# A minibinder on the sheet of a DUF3788 protein

The binder covers a stretch of β-sheet and the adjoining loops on a DUF3788 family protein from Bacillota. Aromatic side chains fill the middle of this surface, and charged ones, many of them basic, line its rim.

Target sequence: MFERMLEGGHRPTPEEIQNTLGREACAHLARLETRLADLYDLRKELRFPFGKDYGWGIKYSHKAVHLAYAFLEQGAFTVMLQIGDGRVPVLKECLSSLSDKAQSLWENRYPCGEEGGWIRYRILKPDEIEEVLRLIAIKKAPPKKR

Starting binder, 82 residues: QPFFSYAALLNFAANIAELLQQAKDPRLAKRFERLLEKLQRLNGNATEEEMERLANEMFELFDEVQDALDEQEEDDDDDDDQ

A model of the two together, with the target as the first chain:
């Protein structure tokens, strides 16, 4: 049951977020955030970007460049990102090596431009964190490692 | 059921406006003004096809504003360090 946090007039507290996600999803989110902070100059902002269509989510950016949203749900979260036309060739180079889930989400993307689109990847398992990190890296390549 | 409602696009326009204040690009700002006029003209009465075209235009603009901001910031430290 993946109910979203839909009260735009009530900004959720950290405790409310933790209670909604539950222990397992909190651990997945913490791991995602740790990996993003290692790879990017990470900004986190709690936002309500699409109103009640998606509810409250965490906006992750590399400086000003959007990486993804994580929309907060009961028992899980959904990572949502836009891959623009300019990055589609990079995605196509590795699409067949991604999971069936990722390939299906791309096939069913919400179109943007001629080939790009938004995908919505609900995180339910630890190995999905690594895959969504690959998708984020396709959108915006991490800076060089130190 | 649409992927994005009219209310969702109106909410997201505020995010684009925030980014535009940082990008300071008159061409992108003018495109945003025209997009916002289209959105207001429809006033929630758009067909599904009209909504899809508007959403597509909005998200193309979002992508281009982010590209402009990325170029302005350049990731100077990243290129120099590692």
């Amino acid at each position: 049951m993946f109910e979203r946090m839909l009260e735009g007039g009530h900004r959720p507290t950290p405790e409310e977020i933790q209670n909604t996600l539950g222990r397992e999803a909190c651990a997945h989110l913490a791991r995602l955030e740790t990996r993003l902070a290692d790879l990017y100059d990470l900004r986190k902002e709690l936002r309500f970007p699409f109103g009640k269509d998606y509810g409250w989510g965490i906006k992750y950016s590399h400086k000003a460049v959007h990486l993804a949203y994580a929309f907060l749900e009961q028992g899980a979260f959904t990572v949502m990102l836009q891959i623009g036309d300019g990055r589609v060739p990079v995605l196509k180079e590795c699409l067949s090596s991604l999971s069936d889930k990722a390939q299906s989400l791309w096939e069913n993307r919400y179109p943007c431009g001629e080939e790009g689109g938004w995908i919505r990847y609900r995180i339910l398992k630890p190995d999905e964190i690594e895959e969504v990190l690959r998708l984020i890296a396709i959108k915006k390549a991490p800076p060089k490692k130190r | 059921q649409p992927f994005f409602s009219y209310a969702a696009l109106l909410n997201f326009a505020a995010n684009i406006a925030e980014l535009l204040q940082q990008a300071k690009d008159p061409r992108l700002a003018k495109r945003f003004e025209r997009l916002l006029e289209k959105l207001q003209r429809l006033n929630g009465n758009a067909t599904e096809e009209e909504m899809e075209r508007l959403a597509n235009e909005m998200f193309e603009l979002f992508d281009e504003v982010q590209d402009a901001l990325d170029e302005q910031e350049e990731d100077d430290d990243d290129d120099d360090d590692q």

The binder meets the target with its N-terminal loop and its first and third helices. All structures and outcomes here are computed, and no experiment supports what is said about binding. Each step makes one or more replacements in the parent, the best design so far, and is compared with it.

## The aromatic center and the Asp53 loop

Step 1 makes Ala8→Leu in the binder's first helix, where the alanine rests against the target's Phe50 and Asp53. The replacement is predicted to impair binding severely. No reliable pose emerges, so there are no new contacts to read. The helix probably lies too close to the target loop here to admit leucine.

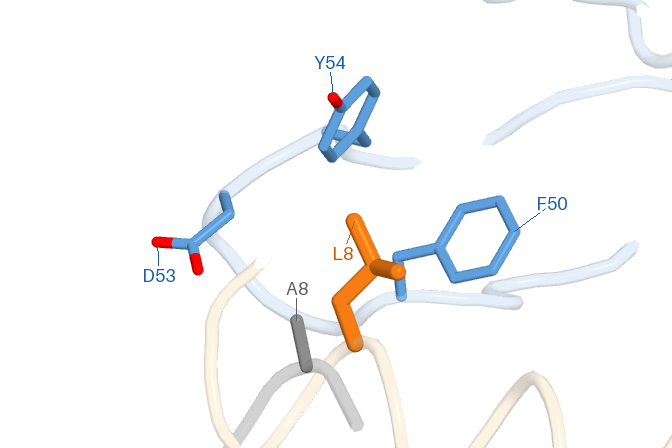
Ala8→Leu near target Phe50, Asp53 and Tyr54, with the old side chain gray, the new one orange and target residues blue. Throughout, dashed lines are the polar contacts of just the one model drawn; some don't hold up in repeat predictions, and the text doesn't count them.

Step 2 combines Phe59→Leu/Phe62→Glu/Asp70→Ser in the third helix. Phe59 lies against the target's Phe50, Cys112 and Trp118, Phe62 against its His66 and Trp118, and Asp70 touches its Val65 and pairs with its Lys140. The variant ranks lower. Leu59 no longer reaches Phe50, Glu62 finds no stable partner, and Ser70 gives up the salt bridge. Any of these losses could contribute.

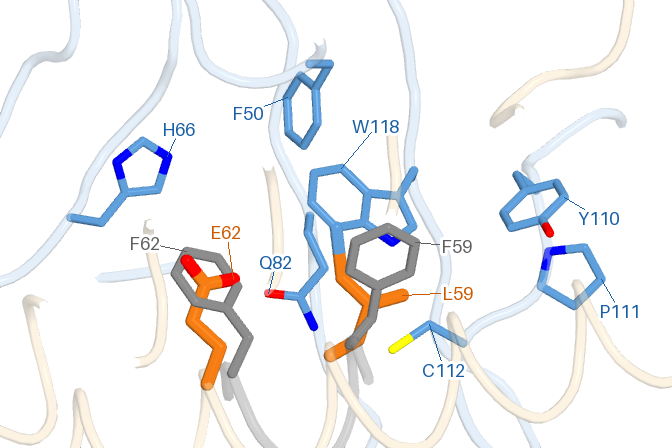
Phe59→Leu and Phe62→Glu with target residues including Phe50, His66, Cys112 and Trp118.

Step 3 changes that first ring alone, with Phe59→Gln, and the design comes out far behind in the prediction. Gln59 hydrogen-bonds to the target's Gln82 and Trp118 but, like leucine, misses Phe50. New polar bonds apparently cannot make up for a large nonpolar ring between the target's aromatics.

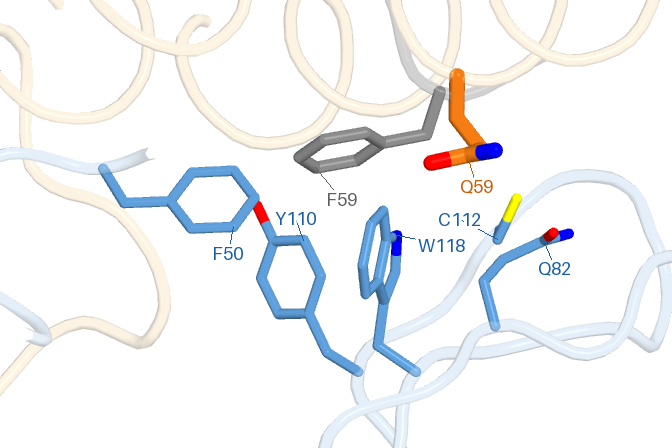
Phe59→Gln among target Phe50, Gln82, Tyr110, Cys112 and Trp118.

Step 4 introduces Phe4→Trp/Phe12→Tyr/Glu60→Asp. Phe4 nestles among the target's Phe50, Tyr54, Met80, Tyr110 and Trp118. Phe12 touches target Phe50 and Tyr69 and makes a backbone hydrogen bond with Pro49, while Glu60 bonds to the backbone of target Gly113. This design is predicted to bind much worse, and its placement is uncertain. The enlarged rings may not fit, though the step cannot single out a cause.

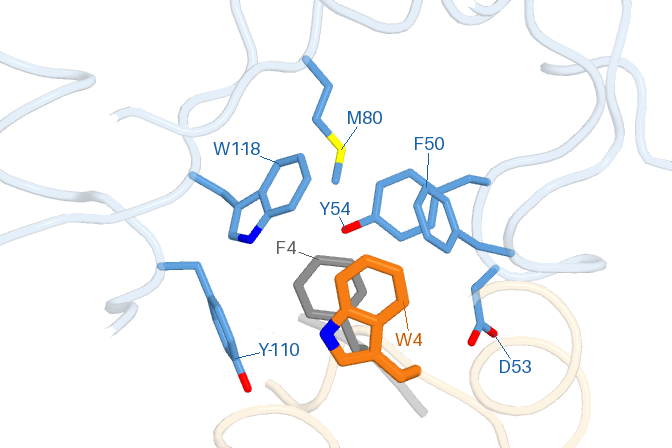
Phe4→Trp beside target Phe50, Tyr54, Met80, Tyr110 and Trp118.

Step 5, Phe4→Gln, puts a polar side chain into the same hydrophobic cluster. It is computed to be unfavorable. Gln4 makes only a backbone hydrogen bond to target Asp53, and the binder's neighboring Phe3 shifts from target Tyr110 and Trp118 toward Phe50. The phenylalanine at position 4 seems to hold the loop in place.

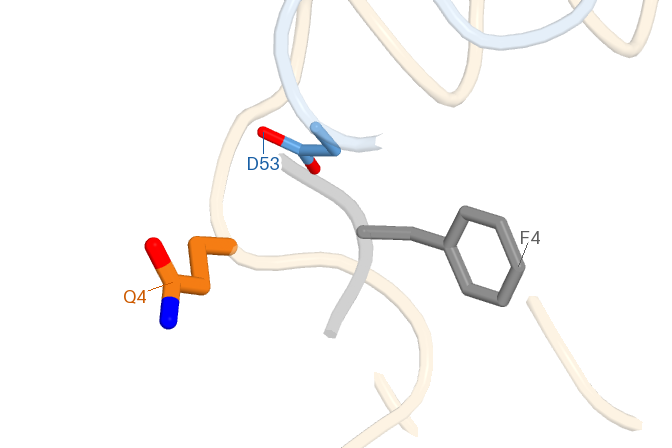
Phe4→Gln near target Asp53, with the old binder superimposed on the new pose.

Step 6 makes Ser5→Glu, where the serine hydrogen-bonds to target Asp53 through both backbone and side chain. The variant ranks below the parent. Both bonds disappear, and Glu5 places its negative charge near the aspartate. Trading a hydrogen-bond donor for a repelling charge is the likely cost.

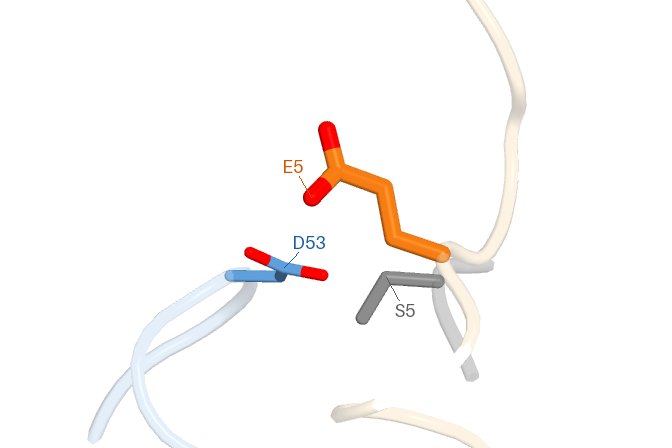
Ser5→Glu next to target Asp53.

Step 7 applies Ala8→Val/Leu19→Ser/Gln82→Arg to the binder. Ala8 sits on target Phe50 and Asp53, Leu19 grazes target Ala64, and the binder's terminal Gln82 has no regular partner. The set is predicted to impair binding. Val8 additionally reaches target Tyr54, while Ser19 and Arg82 make no lasting contact. Backbone hydrogen bonds from binder Ser5 to Asp53 and from binder Phe12 to Pro49 are lost. Valine may be wedging the chains apart, although it is not tested alone.

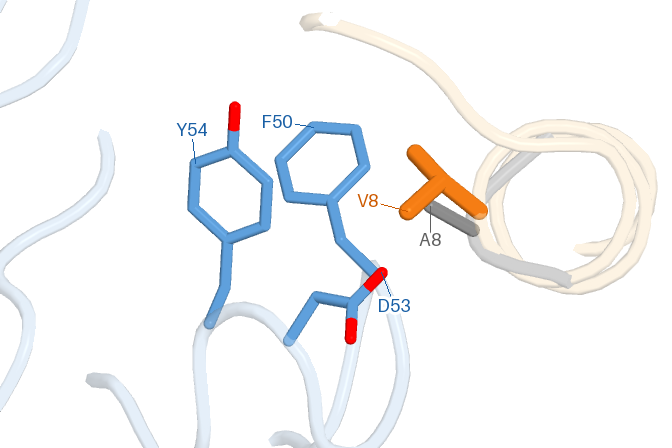
Ala8→Val against target Phe50, Asp53 and Tyr54.

## The edge around target Ala64 and His66

Step 8 makes Gln22→Leu in the first helix, at a residue that only brushes target Ala64. The design comes out ahead in the prediction and becomes the parent. Leu22 touches Ala64 just as lightly, and binder Phe62 gains a contact with target Gln82. The contacts do little to explain the result; leucine may simply steady the helix.

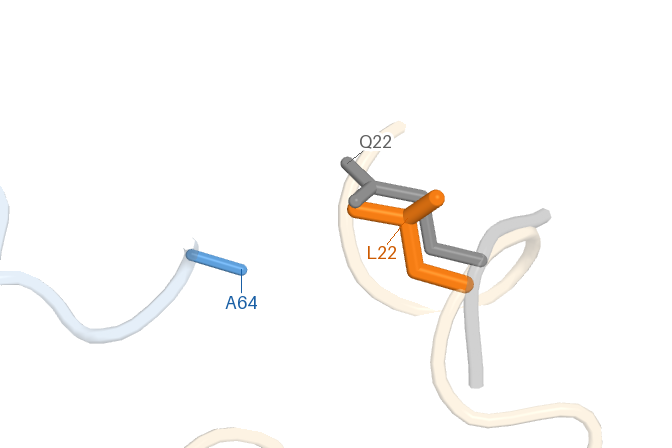
Gln22→Leu near target Ala64.

Step 9 is Gln66→Met in the third helix. The glutamine lies against target His66 and hydrogen-bonds to its backbone. The replacement is computed to be strongly unfavorable. Met66 keeps no consistent contact, and binder Phe62 loses its contact with target Gln82. Methionine is similar in length but has no amide, so the bond to the target's backbone probably matters.

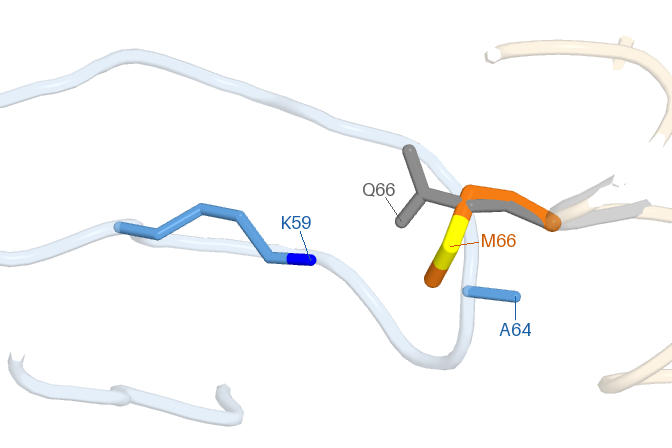
Gln66→Met with target Lys59 and Ala64, the old binder overlaid on the new pose.

Step 10 brings Asn15→Asp/Leu19→Tyr/Asp63→Ala. All are light contacts in the parent: Asn15 with target Arg47 and Tyr69, Leu19 with target Ala64, and Asp63 with target Gln82, Gly84 and Asp85. Predicted binding is essentially unchanged, and the parent stays. Asp15 forms salt bridges with target Arg47 and Lys59 and a hydrogen bond with Tyr69, Tyr19 leans on target His66, and Ala63 just skims Gln82. The cost of removing water from the new charge may offset these gains, as may binder Glu18 approaching target Glu45.

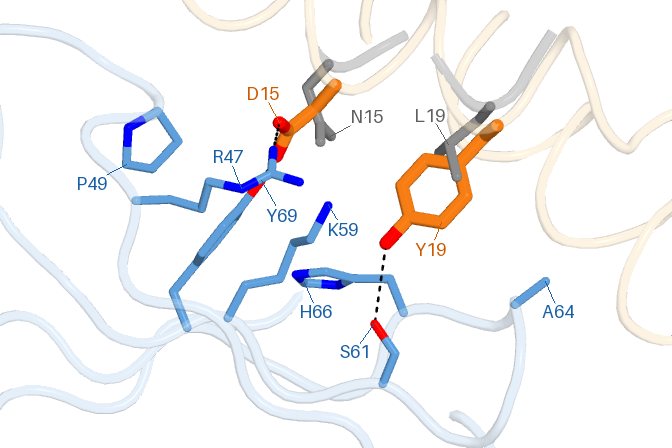
Asn15→Asp and Leu19→Tyr with target residues including Arg47, Lys59, His66 and Tyr69.

## The Tyr110 side and the flanks of the center

Step 11 makes Pro2→Met, at a position with no regular target contact. The variant is predicted to bind better and is carried forward. Met2 spreads over the target's Met80, Tyr110, Trp118, Ile119 and Arg120, taking over some contacts from binder Phe3 and Phe4. A long, flexible, nonpolar side chain seems to cover this patch more fully than the rings do alone.

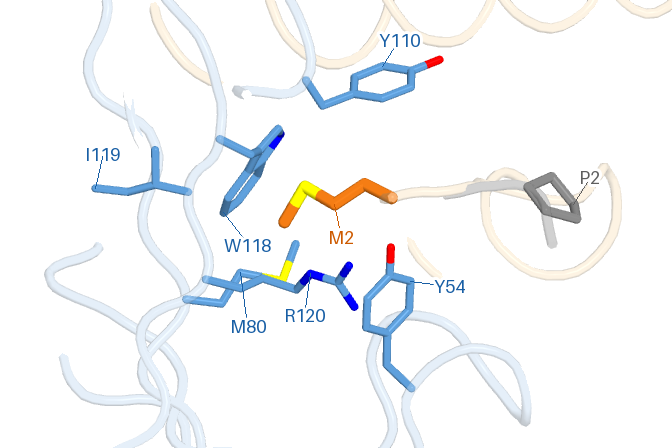
Pro2→Met over target Met80, Tyr110, Trp118, Ile119 and Arg120, with the old binder aligned to the new pose.

Step 12 joins Asn11→Ala/Ala55→Gln/Asp76→Glu. Asn11 touches target Phe50, Ala55 touches target Tyr110, and Asp76 has no fixed partner. The design ranks far lower. Ala11 still meets Phe50, Glu76 grazes target Lys63, and Gln55 hydrogen-bonds to Tyr110. Binder Met2 loses its hold on Tyr110, Trp118 and Arg120, so the longer residue at 55 may be crowding the N-terminal loop.

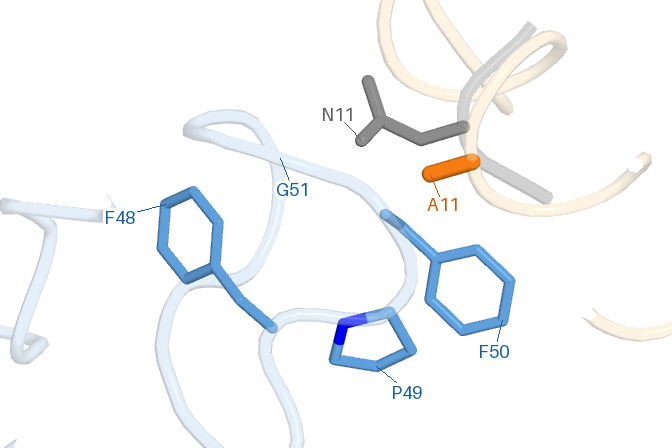
Asn11→Ala beside target Phe48, Pro49, Phe50 and Gly51.

Step 13 takes Asp76→Glu by itself, in the binder's acidic tail. The prediction stays about level, and the replacement is not kept. Glu76 remains clear of the target, though binder Glu73 picks up bonds to target His62 and Lys140. The previous step's loss therefore probably comes from position 11, position 55 or both.

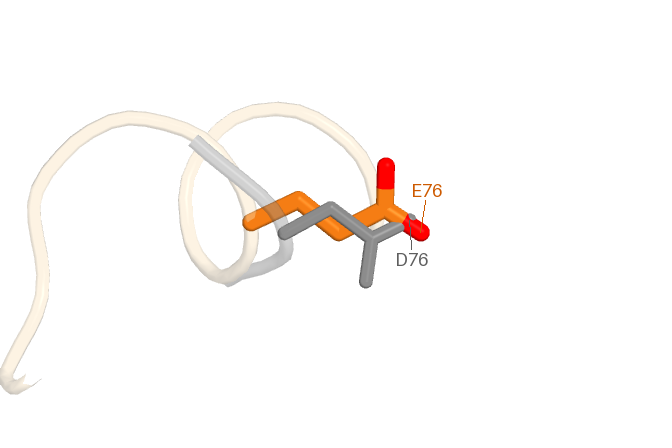
Asp76→Glu, with no target residue near enough to draw.

Step 14 makes Ala8→Gly/Ala55→Gln/Glu60→Ser, at residues touching target Phe50 and Asp53, Tyr110, and Gly113, respectively. Together they are predicted to impair binding greatly. Gly8 makes only faint contact, Gln55 again bonds to Tyr110, and Ser60 brushes target Cys112. Binder Phe4 comes away from target Met80 and Tyr110. Glycine removes packing and can weaken a helix, and Gln55 again accompanies a disturbed N-terminal loop, but their shares cannot be separated.

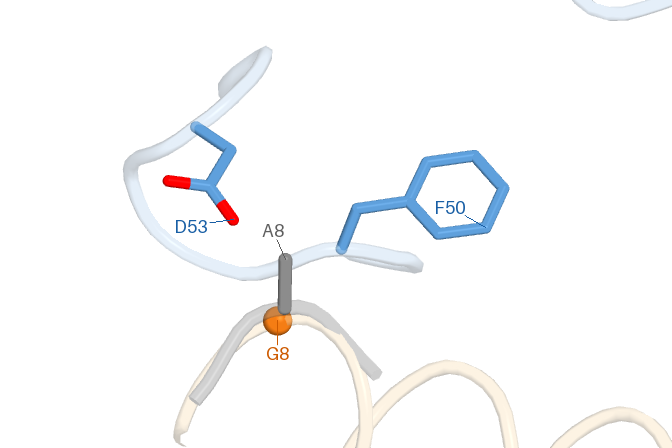
Ala8→Gly next to target Phe50 and Asp53.

Step 15 returns to the alanine facing target Phe50 and Asp53, with Ala8→His. The result falls well behind the parent in the prediction. His8 reaches target Tyr54 and hydrogen-bonds to Asp53, while binder Ser5 loses both its bonds to that aspartate. As with leucine and valine, extra bulk here appears to disrupt a close fit.

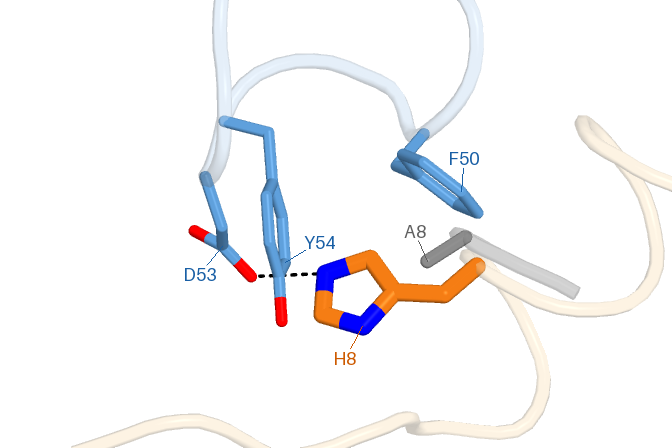
Ala8→His against target Phe50, Asp53 and Tyr54.

Step 16 is Asn56→Arg. The asparagine contacts target Cys112 and hydrogen-bonds to the backbone of Gly113. The variant ranks about equal with the parent, which is retained. Arg56 rests on target Pro111 instead, suggesting that this position can trade one contact for another.

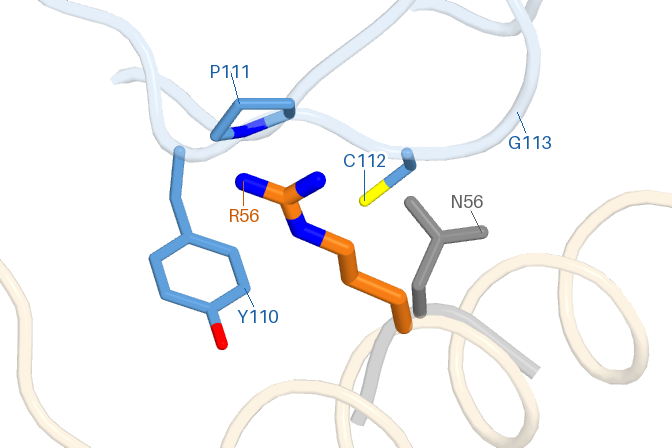
Asn56→Arg along target Tyr110, Pro111, Cys112 and Gly113.

## The charged rim and the periphery

Step 17 makes Glu18→Leu/Asp70→Tyr/Glu73→His. Glu18 pairs with target Arg47, Asp70 pairs with target Lys140 and touches Val65, and Glu73 lies against target Lys63. The combination is computed to be highly unfavorable. Leu18 loses contact, Tyr70 keeps its neighbors but swaps the salt bridge for a hydrogen bond, and His73 hardly reaches Lys63. Removing these acids together probably weakens the attraction to the basic rim.

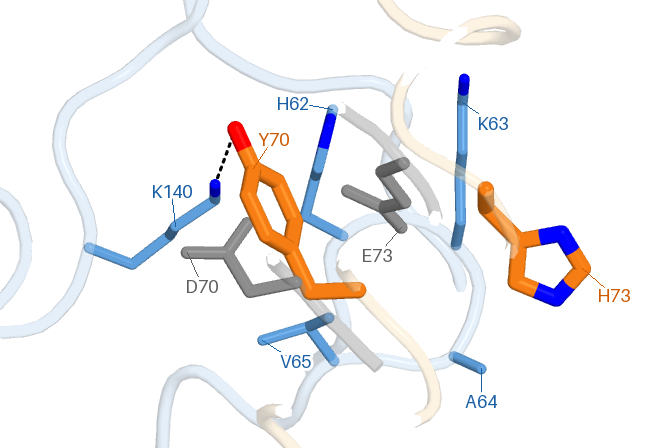
Asp70→Tyr and Glu73→His with target His62, Lys63, Ala64, Val65 and Lys140.

Step 18 makes Asn15→Glu/Glu60→Ser/Gln66→Asn. In this parent, Asn15 hydrogen-bonds to target Lys59, Glu60 touches target Gly113, and Gln66 bonds to the backbone of target His66. The set is predicted to improve binding and becomes the parent. Glu15 forms salt bridges with target Arg47 and Lys59, bonds to Tyr69 and lies against Pro49. Asn66 preserves the amide's bond to His66, and Ser60 makes only slight contact. Glu15 is a plausible source of the gain, but it is not isolated, and aspartate made the same polar contacts in step 10 with no net benefit.

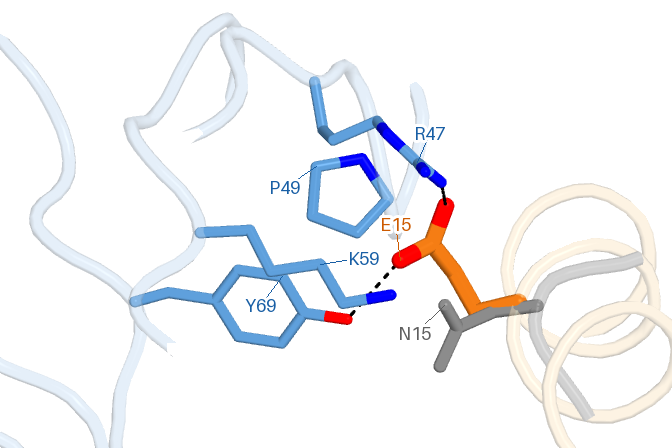
Asn15→Glu among target Arg47, Pro49, Lys59 and Tyr69.

Step 19 makes Leu36→Lys in the second helix, where the leucine has no lasting target contact. Predicted binding hardly moves, and the parent stands. Lys36 also stays away from the target, which probably accounts for the neutral result.

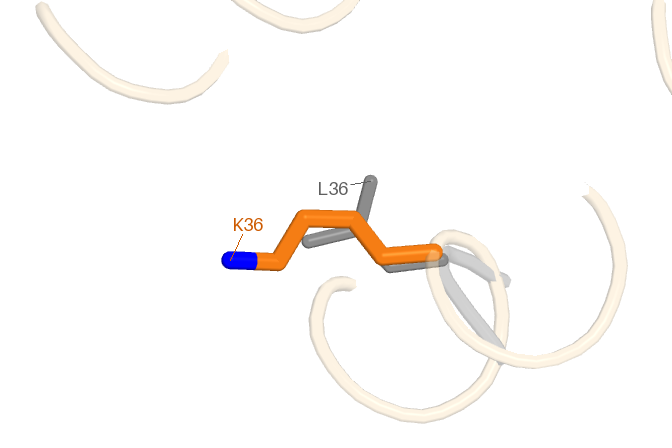
Leu36→Lys, with no target residue within drawing range.

## What the target wants from a binder

The best design is the one from step 18, carrying Pro2→Met/Asn15→Glu/Gln22→Leu/Glu60→Ser/Gln66→Asn. It is predicted to bind far better than the starting design, with a confidently modelled interface.

Best design: QMFFSYAALLNFAAEIAELLQLAKDPRLAKRFERLLEKLQRLNGNATEEEMERLANEMFSLFDEVNDALDEQEEDDDDDDDQ

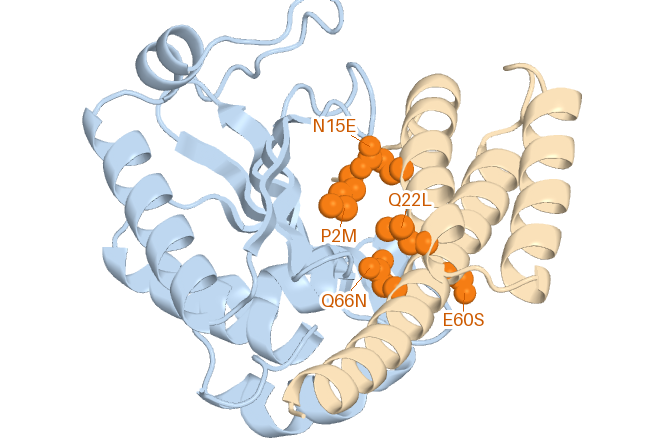
The final complex, with the target pale blue, the binder pale orange and side chains that differ from the start as orange spheres.

The predictions favor a nonpolar center. Binder Phe4, Phe12, Phe59 and Phe62 cover the target's aromatic patch around Phe50 and Trp118, with the clearest evidence for the rings at 4 and 59. Methionine at 2 extends this cover toward target Ile119 and Arg120. Leucine at 22 is also favored, for reasons the contacts leave open.

Beside the center, the predictions favor compact residues and specific hydrogen bonds: alanine at binder position 8, serine at 5 for target Asp53, and an amide at 66 for the backbone of target His66. Alanine at 55 and acids at 15, 18, 70 and 73, facing target Arg47, Lys59, Lys140 and Lys63, also appear suitable, though that evidence comes from combined replacements. Binder positions 36, 56 and 76 tolerate the changes tried.

The predictions argue against added bulk at 8, glutamine in place of the central rings, a negative charge beside target Asp53, loss of the amide at 66, and stripping several acids from the rim at once. A new hydrogen bond is a poor trade when it displaces close packing or an established bond.